Student: A proline sits in a loop just beyond a helix of our target, 7,8-dihydroneopterin aldolase from Bacteroidales. How does the starting nanobody meet it?

Target: MKTIEIALSDLHFHARHGVFKQENIVGNEFIVALNVRIPFTDGIDDDDLDATISYADLYDIIADEMKRPRKLLETVANDICLRICGKWPQILSGEITICKSTPPIPGITGSASVRLFF

Starting nanobody: QVQLQESGGGLVQPGGSLRLSCTASESIFNMPNMGWYRQISGKERELVARIIGEGGLLDYSDSVKGRFTITRDNTKNTVYLQMNSLKRGDTAVYYCNAYAVYGSDAEEIWGQGTQVTVSS

A model of the two together, with the target as the first chain:
């Protein structure tokens, strides 16, 4: 079966996810990436908007879930994936990455991320 | 056209176990979402458990978490629901649900339902 991937990359959010109280008050910068795979259909050949998934609708779900602070990034990723797959049952598979740009780890010079495969 | 055939329902005492199965009747097509819903008498149909995507993301209702386990056998187009520690409140008609992906569309398919009764 022929498939197509729809992707959102380098989405920047200020959000208050984390296990430390200071993170929940001050917040942190997060970078999110999402891709979903759907069937390539005759509707796409016919330039039909209903044959695909709107990037704007995917973004709106991500943005909404990022507003609600959670302790675990795994929880955020899981909630996003459940909402997306509930709205578009034609999604065959996908991947979300949530990256905390400046994790509160002494001595760290990089970022920390969670990736959920579905 | 695809039909879902359910089995495994019945009468069980509180604390008992049942295993439901649901098999798609037709040749392989991608069914990324399969699962179980239930209808308690007088209520709307509600999610019990489902498997989402090729990666198998699991989604359980809070009322069954830790007691029910959903699994999938893609080689048999079959999904199973192991129901342990059954309670009287689990009495319901259990429906298999799947989304069959045909070309441009995802068709939602329901089984006819199987009765689960947890005796008093």
């Amino acid at each position: 079966m022929k498939t197509i991937e729809i992707a959102l990359s380098d989405l920047h959010f200020h959000a208050r996810h984390g296990v430390f109280k200071q993170e929940n008050i001050v917040g942190n910068e997060f970078i999110v990436a999402l891709n979903v795979r759907i069937p390539f259909t005759d509707g796409i050949d016919d330039d039909d908007l209903d044959a695909t998934i709107s990037y704007a609708d995917l973004y709106d779900i991500i943005a909404d879930e990022m507003k609600r602070p959670r302790k675990l990034l795994e929880t955020v990723a899981n909630d996003i994936c459940l909402r997306i797959c509930g709205k578009w049952p034609q999604i065959l598979s996908g991947e979300i990455t949530i990256c905390k740009s400046t994790p509160p780890i002494p001595g760290i010079t990089g970022s920390a991320s969670v990736r959920l495969f579905f | 056209q695809v039909q879902l055939q359910e089995s495994g329902g019945g009468l069980v005492q509180p604390g008992g176990s049942l295993r439901l199965s649901c098999t798609a009747s037709e040749s392989i097509f991608n069914m990324p979402n399969m699962g179980w819903y239930r209808q308690i008498s007088g209520k709307e149909r509600e999610l019990v458990a489902r498997i989402i995507g090729e990666g198998g993301l699991l989604d359980y209702s809070d009322s069954v978490k830790g007691r029910f386990t959903i699994t999938r056998d893609n080689t048999k187009n079959t999904v199973y629901l192991q129901m342990n520690s059954l309670k009287r409140g689990d009495t319901a008609v259990y429906y298999c649900n799947a989304y069959a992906v045909y070309g441009s569309d995802a068709e939602e398919i329901w089984g006819q339902g199987t009765q689960v009764t947890v005796s008093s």

Tutor: Every structure and binding outcome here is computed rather than measured. Numbering sequentially along each chain, that proline is target P89. The binder's CDR1 and CDR3 loops meet there, while CDR2 lies against the helix and nearby strands. Each mutant is built on and compared with the best so far, the working design.

Student: Binder N33, in CDR1, hydrogen-bonds to the backbone of target P89. Does N33I favour or disfavour complex formation?

Tutor: It is predicted to disfavour it strongly, and no reliable pose emerges. Isoleucine's side chain cannot hydrogen-bond, which may explain the loss.

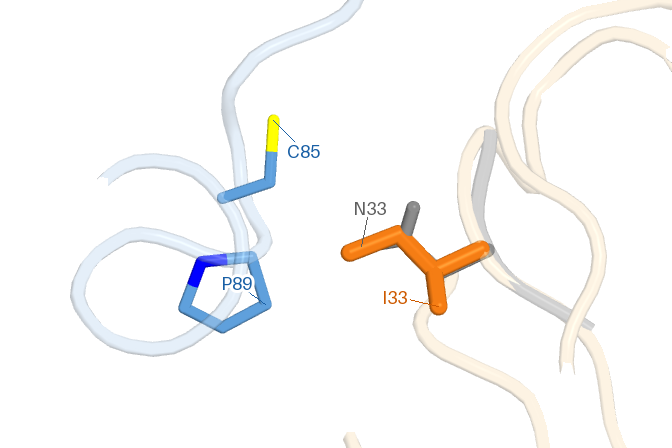
N33I near target C85 and P89, overlaid on the earlier pose, with the old side chain gray, the new orange and target residues blue. The close-ups each come from a single predicted structure, whose polar contacts are dashed; a bond that most other predictions lack is treated as absent in the text.

Student: Binder P32 rests on target L92, while CDR2's R50 grazes target G86, G53 grazes L92 and F118, and G55 grazes F118. How would you classify binding after P32D/R50N/G53E/G55T?

Tutor: Greatly decreased in the prediction. The binder's placement is uncertain, and no single mutation can take the blame.

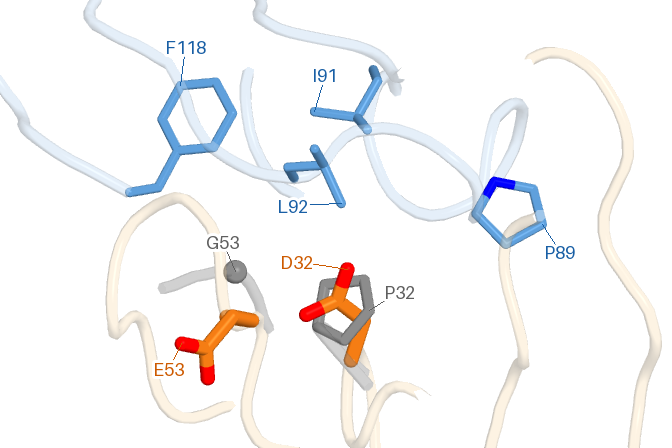
P32D and G53E overlaid near target P89, I91, L92 and F118.

Student: Is N33R, again replacing the binder's link to target P89, an improvement?

Tutor: No, a predicted regression. Arginine can donate hydrogen bonds, but without a dependable pose the cause is unclear.

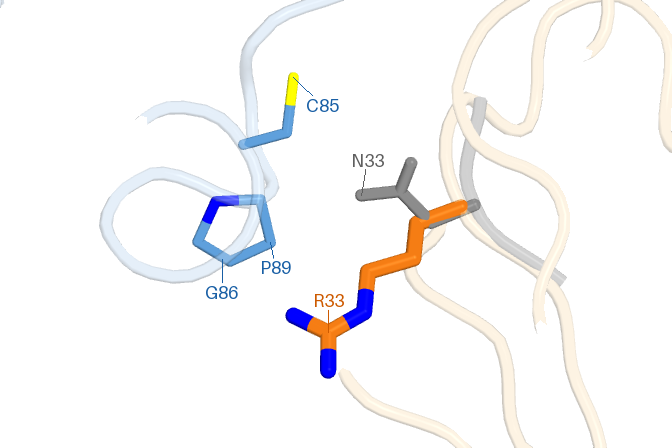
N33R overlaid near target C85, G86 and P89.

Student: Binder S104, in CDR3, lies against target T41. Would S104N compromise the hold?

Tutor: Unlikely; the modelled hold stays about the same, so the starting design remains. Asparagine only brushes target F40, T41 and D42, apparently adding little.

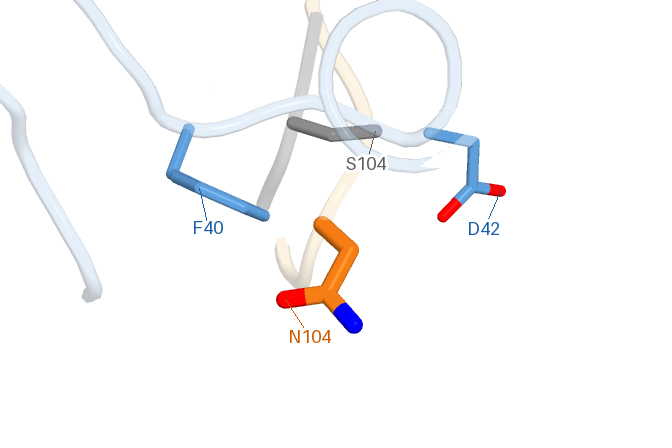
S104N near target F40 and D42, with the old binder overlaid on the new pose.

Student: Binder A106, also in CDR3, contacts target Q90. Is A106I a stronger binder?

Tutor: Yes, stronger by prediction, and it becomes the working design. Isoleucine still meets Q90, and its larger nonpolar side chain probably covers that loop more fully.

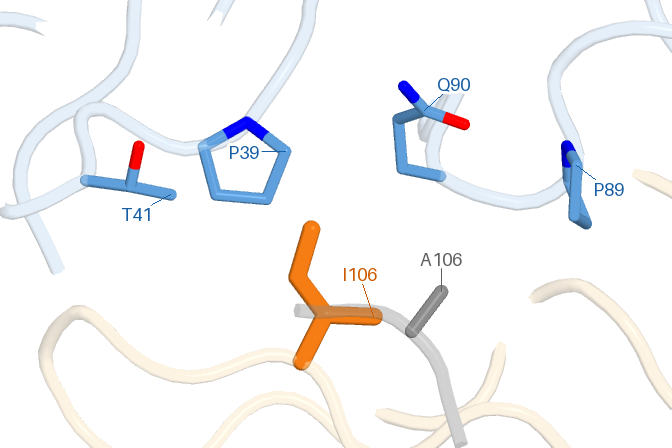
A106I beside target P39, T41, P89 and Q90.

Student: Binder E54, in CDR2, forms a salt bridge with target R37 and touches S93. Does E54I sacrifice strength?

Tutor: Yes, computed strength falls. Isoleucine's backbone hydrogen-bonds to that of target L92, but the R37 and S93 contacts disappear, seemingly without enough compensation.

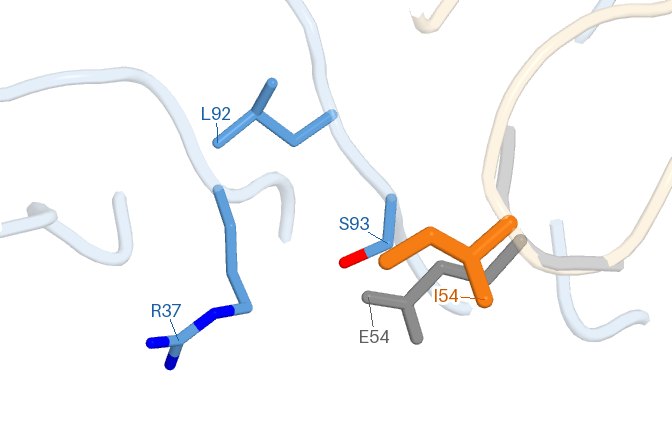
E54I beside target R37, L92 and S93.

Student: Binder L57, in CDR2, nestles against target C81, L82 and F118. Is complex formation favoured by L57M?

Tutor: Disfavoured, the predictions say. Methionine reaches the same residues, so the contacts don't explain it; its greater flexibility may carry a cost.

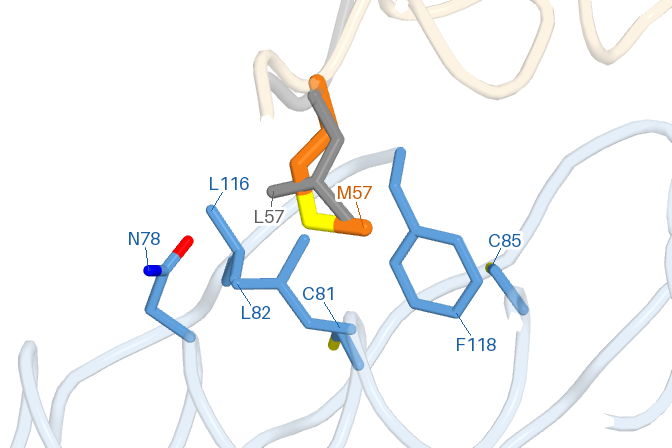
L57M among target C81, L82, C85 and F118.

Student: With L57I at that same hydrophobic patch, is binding increased, decreased or unchanged?

Tutor: Predicted binding is decreased. Isoleucine keeps target C81 and F118 but loses L82. Together with methionine, this suggests that leucine's shape matters beyond its hydrophobicity.

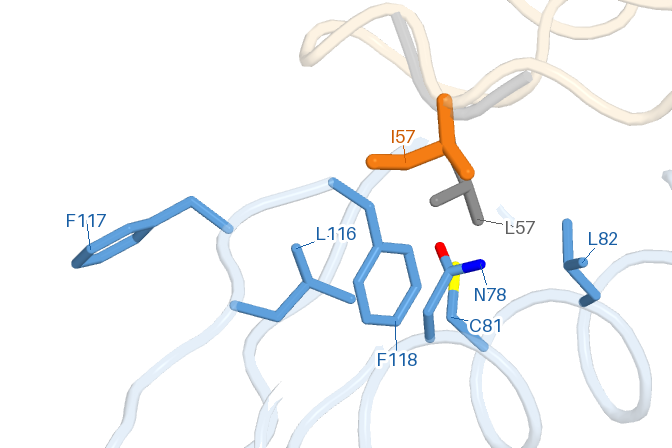
L57I among target C81, L82 and F118.

Student: Binder R50 skims target C85, G86 and P89; binder E54, L57 and I106 meet target R37, the hydrophobic patch and Q90, respectively. Does R50F/E54A/L57I/I106L improve binding?

Tutor: No, it is a large predicted regression, with no trustworthy pose. L57I is unfavourable alone, but its share here cannot be separated.

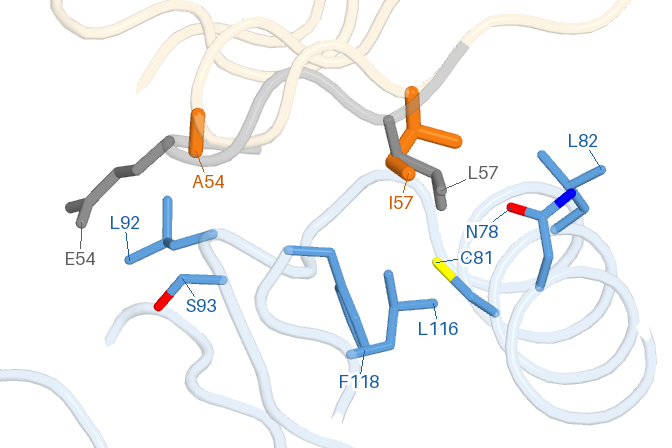
L57I and E54A near target C81, L82, L92, S93 and F118.

Student: Would R50Y alone, changing that light contact around target G86, compromise the hold?

Tutor: Yes, the modelled hold loosens. Tyrosine finds no lasting contact with the target, so arginine's reach or charge may be useful.

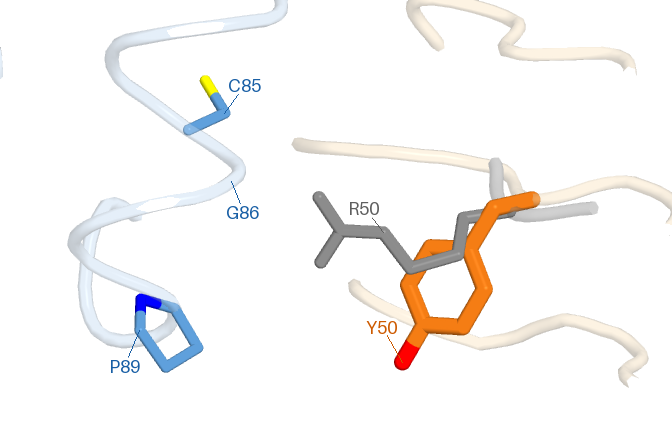
R50Y near target C85, G86 and P89.

Student: Binder G53 sits just within reach of target L92 and F118. Does G53P bind more strongly?

Tutor: No, it is expected to be weaker, and its pose is unresolved. Proline may forbid a CDR2 backbone shape that glycine allows.

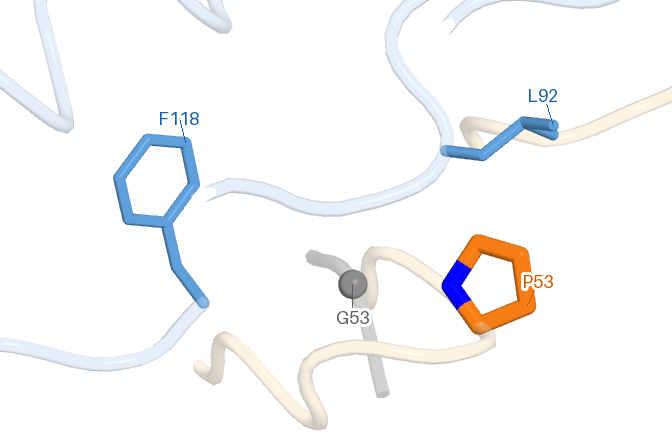
G53P near target L92 and F118.

Student: Binder D59, in CDR2, leans on target L82. Does D59P give up strength?

Tutor: Yes, predicted strength drops, and no clear pose remains. Proline lacks a backbone NH and might distort this stretch of the binder.

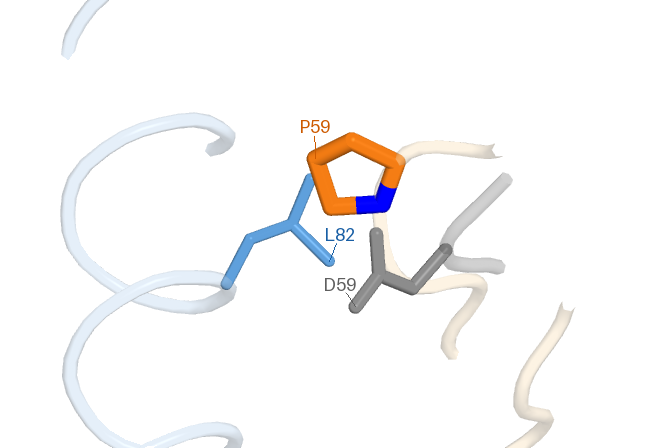
D59P overlaid near target L82.

Student: Does N33W, at the binder's hydrogen bond to target P89, favour the complex?

Tutor: The complex is computed to be disfavoured. There is no settled pose to inspect, though a bulky, rigid ring may fit poorly against the target's backbone.

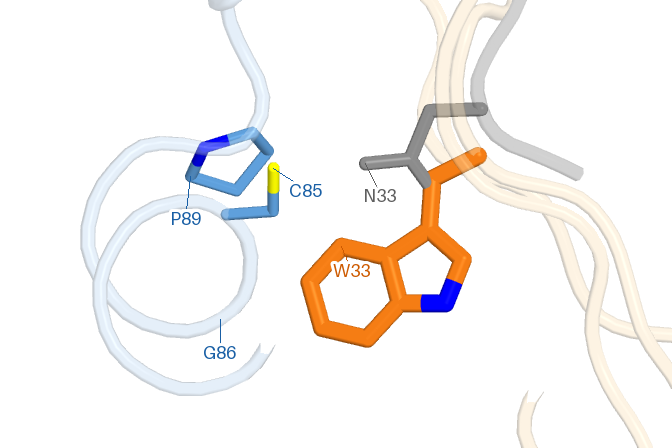
N33W near target C85, G86 and P89.

Student: How would you classify N33I at that same contact, now that the binder carries A106I?

Tutor: Predicted binding is decreased. Isoleucine rests against target P89 without the hydrogen bond, suggesting that nonpolar contact is a poor substitute.

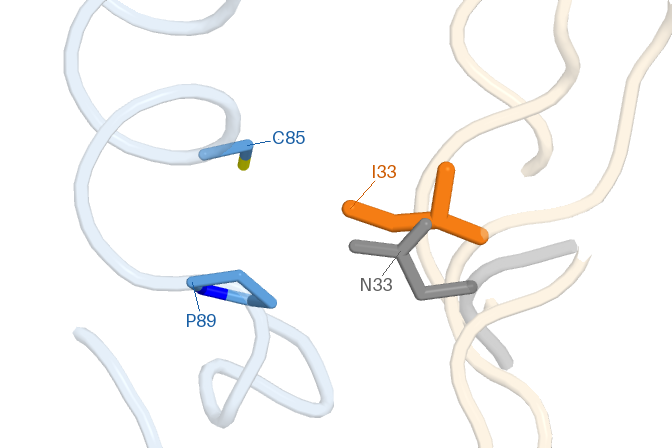
N33I beside target C85 and P89.

Student: In the working design, binder S104 only brushes target T41 and D42. Is S104N an improvement here?

Tutor: Yes, a predicted improvement, and it joins A106I. Asparagine hydrogen-bonds to target D42 and lies against it. Elsewhere, binder M31 gains target Q90, and binder L57 trades target F118 for C85. The D42 bond may explain why a previously neutral mutation now helps.

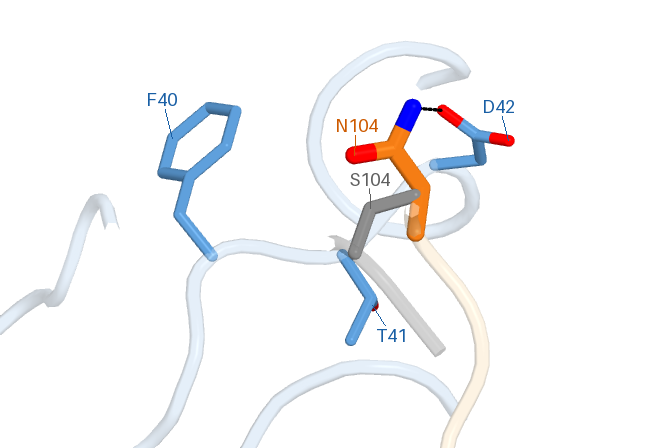
S104N beside target F40, T41 and D42.

Student: In CDR1, binder F29 has no stable contact, M31 touches target Q90 and L92, and N33 bonds to target P89. Binder E54 engages target R37, L92 and S93. Would F29D/M31I/N33R/E54P compromise the hold?

Tutor: Unlikely; the hold is predicted to tighten, and all four are carried forward. Binder R33 hydrogen-bonds to the backbones of target C85, W88 and P89, and presses against C85 and P89. Binder P54 keeps only target S93, while D29 and I31 make no persistent contact. Binder L57 regains target F118, but binder N30 and N104 lose their packing against target M1 and D42, respectively.

Arginine plausibly suits the backbone carbonyls exposed where the helix ends. Yet N33R alone does worse on the starting design, so the credit belongs to the combination.

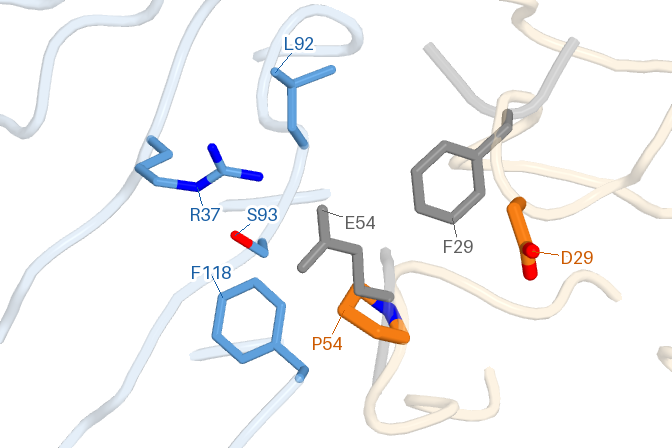
E54P and F29D, with target R37, L92, S93 and F118.

Student: Binder Y99, in CDR3, lies against target P89. Is Y99H a stronger binder?

Tutor: Yes, stronger in the model, and it enters the working design. Histidine only grazes P89, so the contacts don't explain the gain. Perhaps the smaller ring relieves crowding.

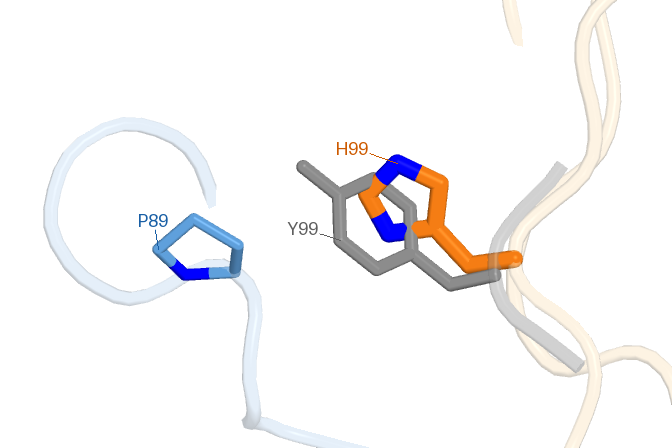
Y99H beside target P89.

Student: Binder P54 rests on target S93. Does P54I sacrifice strength?

Tutor: Yes, computed strength is lost. Isoleucine leaves S93 and merely skims target F118. Both isoleucine mutants at this position lose S93, suggesting that this contact, or the loop shape behind it, matters.

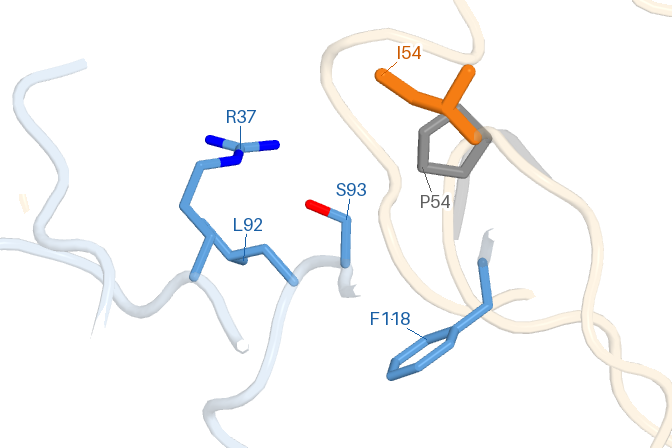
P54I near target R37, L92, S93 and F118.

Student: Binder D59 still touches target L82. Is complex formation favoured or disfavoured by D59W?

Tutor: Heavily disfavoured in the prediction, with no credible pose, so aspartate stays. Since proline also does worse, this position may need a small polar residue despite its nonpolar neighbour.

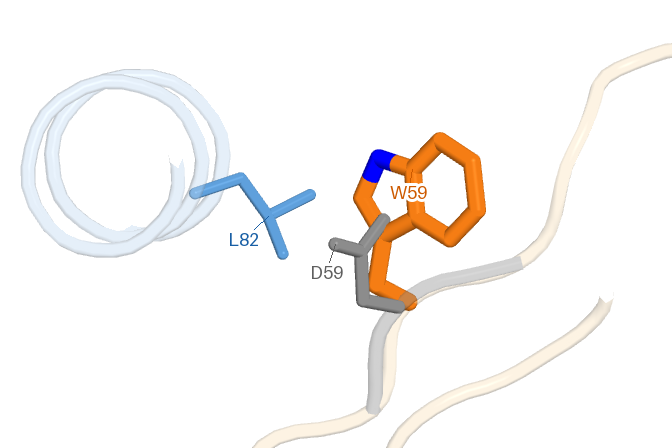
D59W overlaid near target L82.

Student: Which design comes out best overall?

Tutor: The one carrying F29D/M31I/N33R/E54P/Y99H/S104N/A106I. It is predicted to bind far better than the start, with a confidently modelled interface.

Its sequence: QVQLQESGGGLVQPGGSLRLSCTASESIDNIPRMGWYRQISGKERELVARIIGPGGLLDYSDSVKGRFTITRDNTKNTVYLQMNSLKRGDTAVYYCNAHAVYGNDIEEIWGQGTQVTVSS

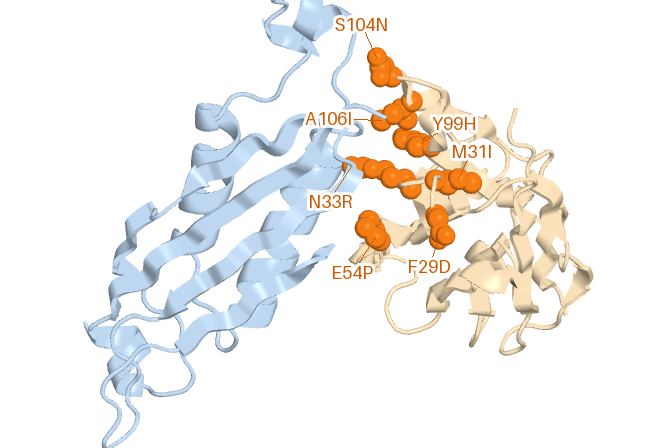
The whole final complex, with the target pale blue, the binder pale orange and side chains that differ from the start as orange spheres.

Student: What does this target want from a binder?

Tutor: The predictions favour a hydrogen-bond donor at binder position 33, facing the target backbone around P89. Asparagine serves, and arginine reaches further, to C85 and W88, though it succeeds only in combination. They also favour leucine at binder 57, against target C81, L82, C85 and F118. Binder P32 and I52 add contacts with target L92 and C85, though neither is tested alone.

In CDR3, they favour isoleucine at 106, which ends up against target P39, Q90 and L92, histidine over tyrosine at 99, and asparagine at 104 once I106 is present. Binder position 54 does best with a residue that keeps target S93 in contact; the salt bridge to R37 can be spared in a suitable combination.

On the binder, the predictions argue against isoleucine or tryptophan at 33, isoleucine at 54, even similar replacements for L57, aromatics at 50, proline at 53, and proline or tryptophan at 59.